# Fitting a helical minibinder to a polyketide cyclase

This site on the polyketide cyclase of Pelomonas aquatica asks a binder to cover an uneven, largely nonpolar surface while accommodating the polar groups scattered along it. Prolines and alanines offer little to grip, aromatic and aliphatic side chains need partners of matching shape, and acidic residues need either water or a hydrogen-bond donor.

Target sequence: MSDARTLATERLLPAPPKRVWQAFADPAQLARWWGPEGFTNEFETCDFREGGAWRSTMIGPDGARYANESRFGALLPRQRIVVDHVSPPRFVLTVTLEAEGGGTRVGWSQCFETAELRQALQAICIPANEQNLDRLARVLAAGAP

Starting binder, 80 residues: DEEILEEIEEMLEEMLEEVEELMEIVVEKMEEVAEHGHHGNQSELYYLMQIYMILYAIAQMIRRLLRKVRRLLRRARRRQ

In silico complex, binder last:
Amino acid sequence: MSDARTLATERLLPAPPKRVWQAFADPAQLARWWGPEGFTNEFETCDFREGGAWRSTMIGPDGARYANESRFGALLPRQRIVVDHVSPPRFVLTVTLEAEGGGTRVGWSQCFETAELRQALQAICIPANEQNLDRLARVLAAGAP
Amino acid sequence: DEEILEEIEEMLEEMLEEVEELMEIVVEKMEEVAEHGHHGNQSELYYLMQIYMILYAIAQMIRRLLRKVRRLLRRARRRQ
Repeated sequence: MSDARTLATERLLPAPPKRVWQAFADPAQLARWWGPEGFTNEFETCDFREGGAWRSTMIGPDGARYANESRFGALLPRQRIVVDHVSPPRFVLTVTLEAEGGGTRVGWSQCFETAELRQALQAICIPANEQNLDRLARVLAAGAP
Repeated sequence: DEEILEEIEEMLEEMLEEVEELMEIVVEKMEEVAEHGHHGNQSELYYLMQIYMILYAIAQMIRRLLRKVRRLLRRARRRQ
């Protein structure tokens, strides 16, 4: 299952799949936790449906602004979310949700366009993916709006 | 002309080598910053990633041009 283009991790989160799904499906929630620590988000568009556009600006802790563009792929309610990240670096993120003991085992698989990109960027992306999941966990612990 | 195409090919190969060397330097810097940095290093890492992606795009363009030049060279050589 592992391939040279993919970075994968998983996390058991203390919320049922329906609640975790809502953290993605509600743009107000998604904007609160998306990205590594210290980054904030401004969404121009976040059309959470298959084929929907997701255009945003990420703002770093120093105020630097980074435009991002994605398109949602397959969306299987409470089971799977696919994000096609089309701005550089290009990758496909597949998130899986599996009920486990009253919580959710979240799979997080980031497949880069090439093995070269995965290898070059893994020093940044491995900790960033863990930070992103940390932020998701905090949003889930604080409760849904 | 075959001689001109061979000159262009050599120039593109040299440019690609230079770009690839720069890409390696940026990766080494990213790894150094990630390994020795603390929580506040995300801005520097993201900036370095942007530089890497620019170089990556340039390398891809050069590779595309090399494919075109090599195809033209194969045509020119077959006519001989």

The binder's first helix lies against the target helix that carries Ala120, Leu121, Ala123 and Ile124. Its second helix spans the site, from target Pro36 and Asp62, past Tyr66, to Thr114 and Glu116. Each mutant is made from the best design so far, called the parent, and is compared with it. However plausible they look, all structures and binding effects here are computed predictions, not measurements.

## The aromatic patch and the charged margins

Against the target, the Tyr46Phe form is predicted to perform on a par with the parent. Binder Tyr46, on the second helix, rests against target Phe39 and Tyr66. Phenylalanine keeps those partners and also reaches Pro36 and Met58. The hydroxyl appears dispensable in this nonpolar patch, but the added contacts bring no clear gain, and the swap is not kept.

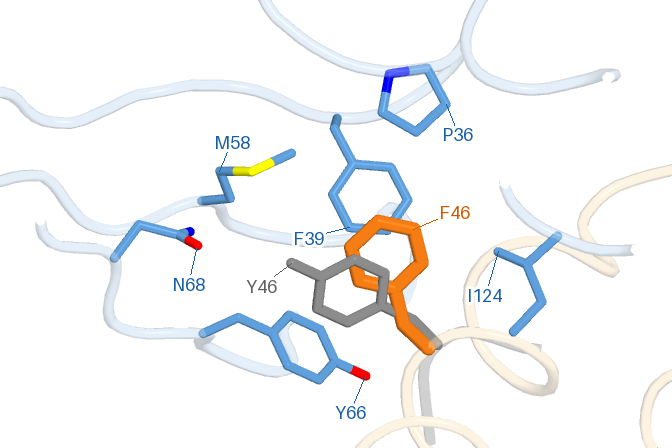
Tyr46Phe, with the old side chain gray, the new one orange, and target residues including Pro36, Phe39, Met58 and Tyr66 blue. Dashes in these pictures mark polar contacts in a single prediction; only those that persist from model to model count as bonds in the text.

Arg63His leaves the design an equally good binder in the prediction. Binder Arg63, far along the second helix, forms a salt bridge with target Glu116, whereas the shorter, mostly neutral histidine finds no lasting partner. The hydrogen bond from binder Tyr56 to target Thr114 also disappears. Neither polar link seems essential, perhaps because water competes for these groups. The parent keeps arginine.

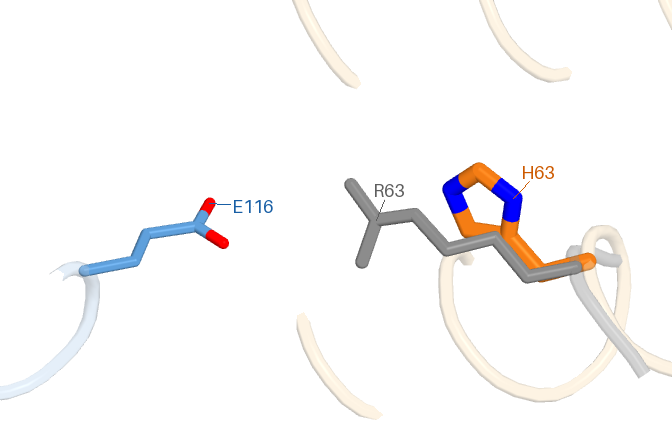
Arg63His beside target Glu116.

Reversing a charge with Glu31Lys keeps predicted affinity about the same. This first-helix position only grazes target Ala123 with either side chain, so its charge probably has little to act on. The swap is not carried forward.

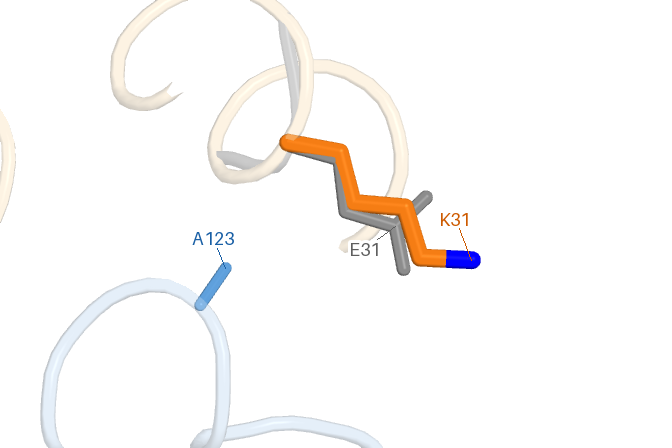
Glu31Lys beside target Ala123.

## The central face of the two helices

Introducing Ala34Leu, Met49Val, Gln50Trp and Arg63Tyr together sharply lowers predicted affinity. In the parent, binder Ala34 meets target Ala123, Met49 lies among target Pro89, Leu121 and Ile124, Gln50 leans on target Tyr66, and Arg63 pairs with target Glu116. The mutant cannot be placed reliably on the target. Valine may lack methionine's reach, or leucine and tryptophan may crowd their neighbours, but no single swap can be blamed. None is kept.

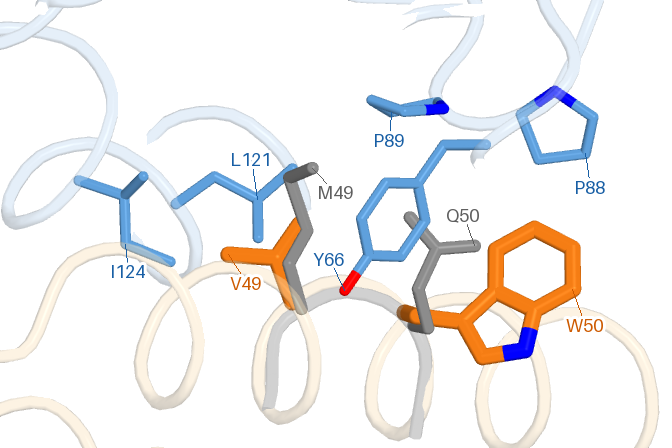
Met49Val and Gln50Trp, overlaid on the parent's pose, with target Tyr66, Pro88, Pro89, Leu121 and Ile124.

The mutant combining Glu31Lys, Ala34Lys, Tyr52Gln and Arg63Glu is predicted to perform far worse than the parent and is dropped. Its bound position is uncertain. Glu31Lys is neutral alone, which points toward the other swaps or their combination. Binder Ala34 and Tyr52 normally cover target Ala123 and Ala120, whose methyl groups offer little to polar replacements, and a glutamate at binder position 63 could repel target Glu116.

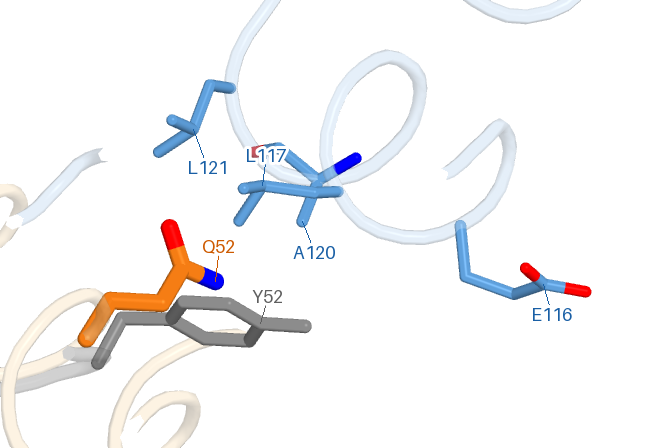
Tyr52Gln with target Glu116, Leu117, Ala120 and Leu121.

Together, Glu31Gln, Ala34Gln, Met49Leu and Tyr52His leave a much weaker predicted binder, with no dependable docking arrangement. All the original residues face the target stretch from Ala120 to Ile124. More polar groups at binder positions 34 and 52 may suit that surface poorly, and branched leucine may not fit where flexible Met49 does. These effects cannot be separated, and the parent stands.

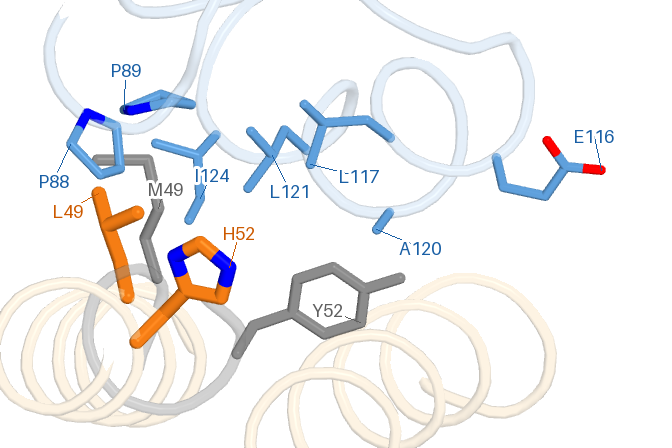
Met49Leu and Tyr52His with target residues including Pro89, Ala120, Leu121 and Ile124.

The joint effect of Ser43His, Tyr46Phe, Gln50Asn and Tyr52Arg is a large fall in computed affinity. No trustworthy complex emerges, and the set is discarded. Tyr46Phe is tolerated alone. Among the others, histidine may disrupt the hydrogen bond from binder Ser43 to target Asp62, asparagine may fall short of target Tyr66, and arginine would bring a charge to the nonpolar contact with target Ala120.

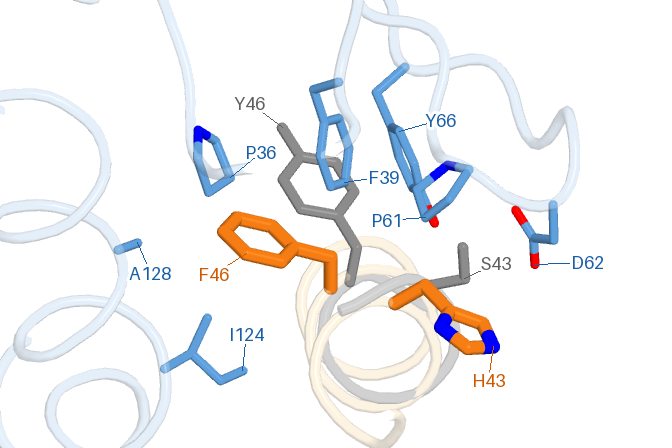
Tyr46Phe and Ser43His with target residues including Pro36, Phe39, Asp62 and Tyr66.

Introducing Tyr52Leu alone roughly preserves predicted affinity. Leucine covers target Ala120 as tyrosine does and also touches Leu121, which binder Met30 releases. Farther off, binder His39 meets target Glu37, while binder Gln42 contacts target Pro61 and hydrogen-bonds to Gln131. A sizeable aliphatic group apparently can stand in for the ring, but with no net gain the parent keeps tyrosine.

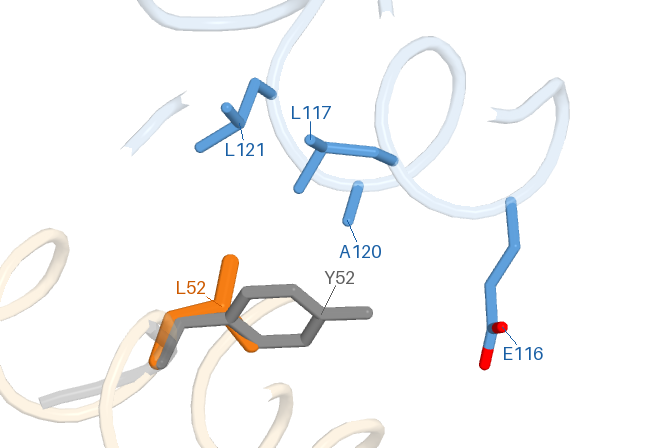
Tyr52Leu with target Glu116, Leu117, Ala120 and Leu121.

Against the target, the Tyr47Val form is expected to do about as well as the parent. Both side chains merely brush target Tyr66 from the second helix, so losing the ring probably uncovers little of the interface. The swap is not adopted.

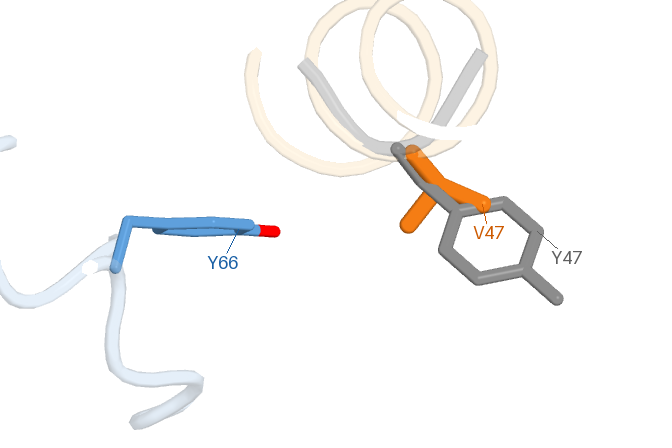
Tyr47Val beside target Tyr66.

Val27Ile, Glu31Asp, Tyr47Phe and Tyr56Ala leave the design a weaker binder as modelled, and are not kept. Binder position 27 still meets target Ala120, and positions 31 and 47 remain marginal. The visible loss is at binder Tyr56, which lies on target Glu116 and Leu117 and hydrogen-bonds to Thr114, while alanine holds none of them. Since that bond is lost harmlessly in Arg63His, missing ring packing is the likelier cause, although Tyr56Ala is not tested alone.

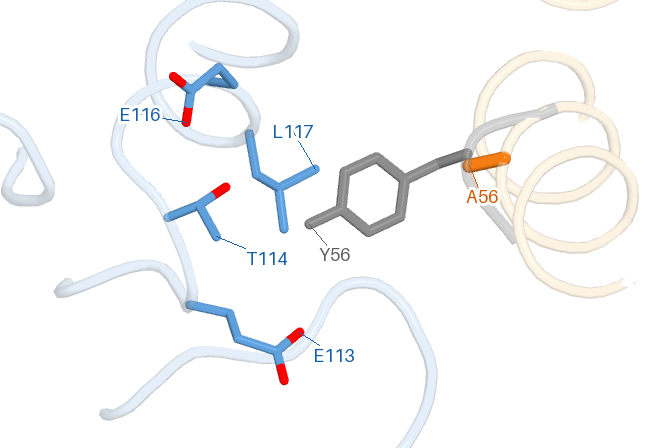
Tyr56Ala with target Glu113, Thr114, Glu116 and Leu117.

What Met30Tyr, Leu45Tyr, Tyr46Val and Met53Ile do together is lower predicted affinity steeply, leaving the binding geometry unresolved. In the parent, binder Met30 and Leu45 both touch target Ile124, Tyr46 covers target Phe39 and Tyr66, and Met53 reaches target Pro88, Pro89 and Leu117. The new tyrosines could crowd Ile124, while the β-branched valine and isoleucine have less reach than the residues they replace. Any of these might contribute, and all are dropped.

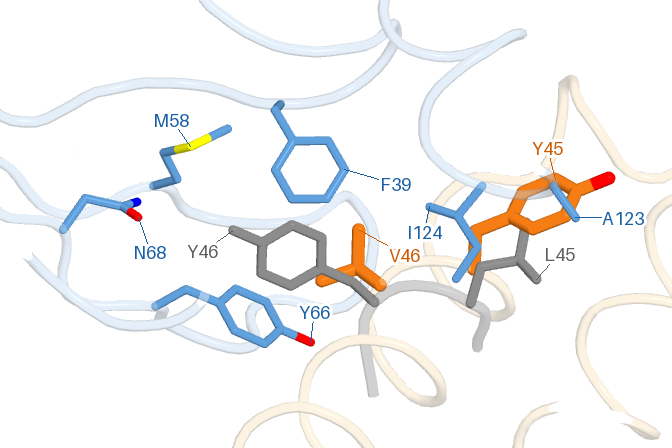
Tyr46Val and Leu45Tyr with target residues including Phe39, Tyr66, Ala123 and Ile124.

## From the target's Pro36 loop to its Ala120 helix

Introducing Gln42Trp into the binder raises its predicted affinity for the target. Glutamine, early in the second helix, packs only against target Pro36. The indole spreads across target Pro36, Phe39, Pro127, Ala128 and Gln131, and hydrogen-bonds to Gln131. Binder Ser43 also gains a bond to the backbone of target Asp62. The likely benefit is that a hydrophobic side chain now covers a mostly nonpolar surface between loop and helix. This mutant becomes the parent.

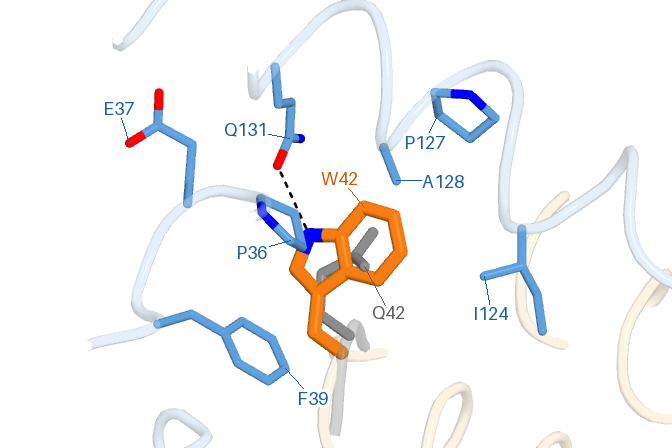
Gln42Trp with target residues including Pro36, Phe39, Pro127, Ala128 and Gln131.

The Tyr52Ala form is predicted to perform worse than this new parent. Alanine gives up target Ala120 and scarcely reaches Leu121. Binder Met23 now meets Ala120 and binder Tyr56 engages target Glu113, but binder Met30 loses Leu121 and Ser43 loosens its hold on target Asp62. Given that leucine is tolerated, position 52 seems to need nonpolar bulk. Tyrosine stays.

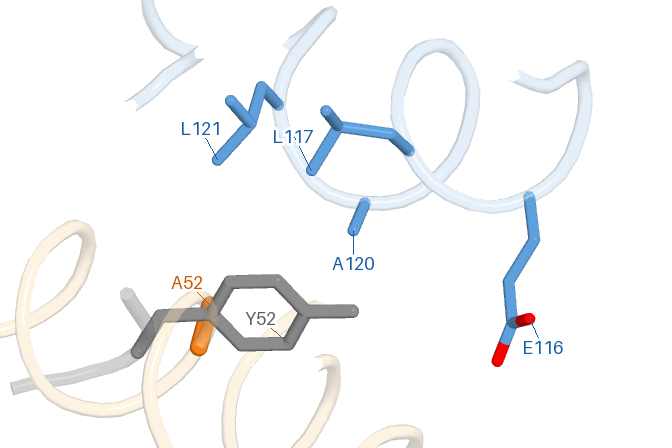
Tyr52Ala with target Glu116, Leu117, Ala120 and Leu121.

Tyr46Glu makes for a weaker predicted binder and is not kept. In this parent the ring contacts target Pro36, Phe39 and Tyr66, whereas glutamate retains only Tyr66. Binder Ser43 also loses its packing and backbone bond with target Asp62. A carboxylate is costly to strip of water, and this patch probably offers too little in return.

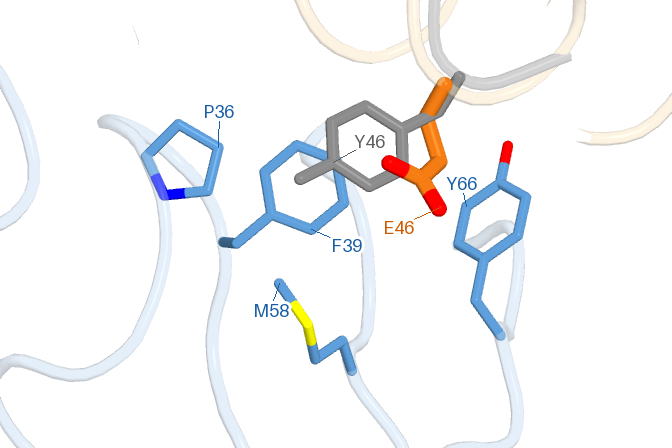
Tyr46Glu with target Pro36, Phe39, Met58 and Tyr66.

As for Trp42Met, it keeps computed affinity about level. Methionine touches just target Pro36 and Ala128 and makes no bond to Gln131. Binder Ser43 lets go of target Asp62, while binder Tyr46 gains target Met58 and Ile124. This suggests that nonpolar coverage at position 42 matters more than the indole's hydrogen bond, though repacking nearby may compensate. The parent retains tryptophan.

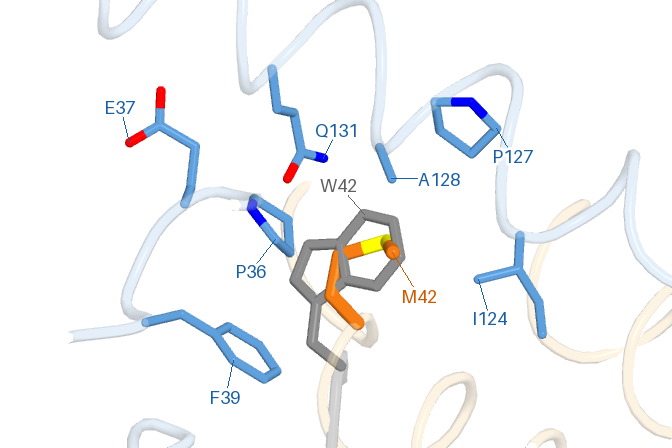
Trp42Met with target residues including Pro36, Phe39, Ala128 and Gln131.

## Around the target's Ile124 and Asp62

Introducing Leu45Ala leaves expected affinity essentially as it is. Alanine at this second-helix position still reaches target Ile124, and binder Glu31 settles against target Ala123. A methyl group seems to be enough here, but it offers no advantage, so leucine remains.

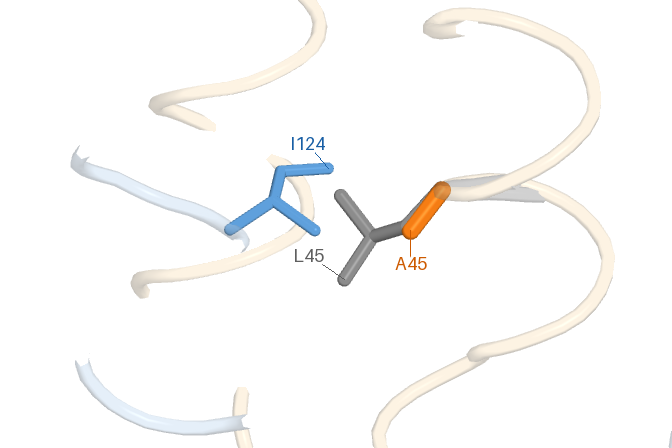
Leu45Ala beside target Ile124.

Against the target, the Ala34Ser form is modelled as comparable to the parent. Serine preserves the first helix's contact with target Ala123 and adds a hydrogen bond to that residue's backbone, while binder Ser43 loses its backbone bond to target Asp62. The new bond may only repay the cost of taking the hydroxyl out of water. Alanine is retained.

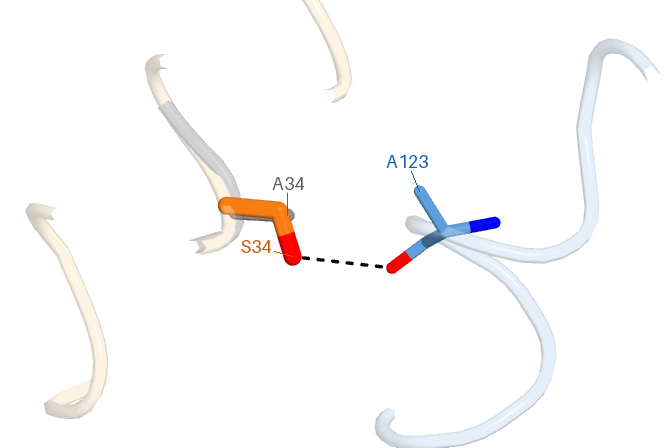
Ala34Ser beside target Ala123.

Leu45Phe leaves the design a weaker binder by prediction and is set aside. The ring contacts target Ile124, as leucine and alanine do, so that contact does not explain the result. Binder Ser43 loses its packing and backbone bond with target Asp62, but Trp42Met loses these without penalty. One possibility is that the rigid ring is too bulky for the helix to sit well.

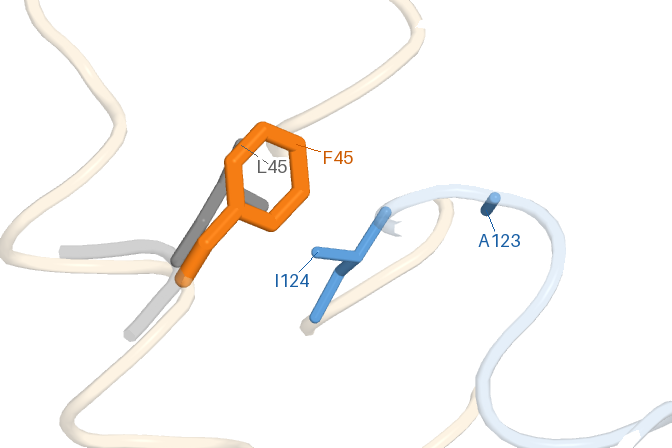
Leu45Phe with target Ala123 and Ile124.

The combined effect of Ser43Thr, Tyr46Phe, Gln60Met and Met61Lys is to raise predicted affinity. Binder Thr43 keeps the packing and side-chain hydrogen bond with target Asp62, though not the backbone bond. Binder Phe46 holds target Pro36, Phe39 and Tyr66 and adds Met58. Binder positions 60 and 61, later in the same helix, make no lasting target contact before or after. A more nonpolar surface near binder Trp42 may help, but Tyr46Phe alone is neutral in the starting design, and the contacts do not single out a cause. All four swaps are carried forward.

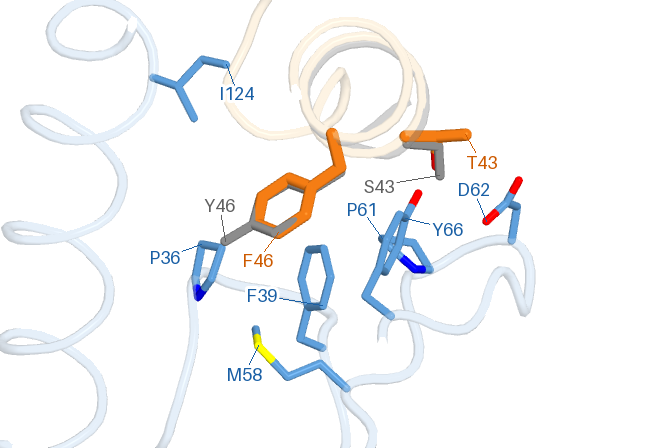
Tyr46Phe and Ser43Thr with target residues including Pro36, Phe39, Met58, Asp62 and Tyr66.

## The whole interface

The best design overall carries Gln42Trp, Ser43Thr, Tyr46Phe, Gln60Met and Met61Lys. It is predicted to bind better than the starting design, and its interface is modelled with confidence.

Final binder: DEEILEEIEEMLEEMLEEVEELMEIVVEKMEEVAEHGHHGNWTELFYLMQIYMILYAIAMKIRRLLRKVRRLLRRARRRQ

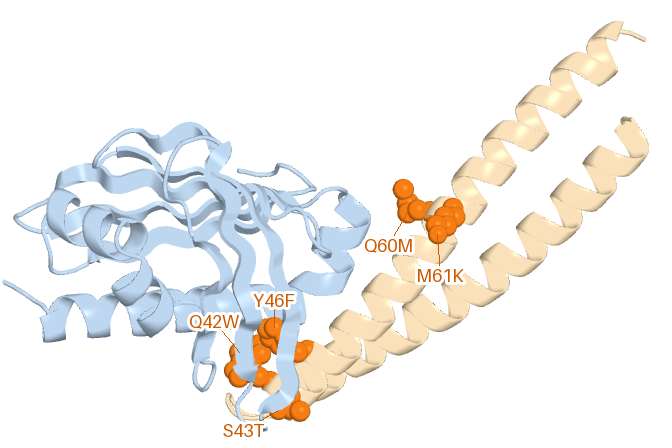
The final complex, with the target pale blue, the binder pale orange, and side chains that differ from the start as orange spheres.

The predictions favor a large hydrophobic side chain at binder position 42, either tryptophan or methionine, over target Pro36 and Ala128. They also favor an aromatic ring at 46 against target Phe39 and Tyr66, and tyrosine or leucine at 52 over target Ala120. Binder position 45 accepts leucine or alanine, 34 accepts alanine or serine, and a small hydroxyl-bearing residue at 43 suits target Asp62. Binder Tyr56 and the methionines at 30, 49 and 53 look worth preserving, although that evidence comes only from combined swaps.

The single swaps tried at binder positions 31, 47 and 63 make little difference, and individual polar links often come and go without changing predicted affinity. The models argue against an acid at 46, a side chain as small as alanine at 52, an aromatic ring at 45, and reshaping several central packing residues at once.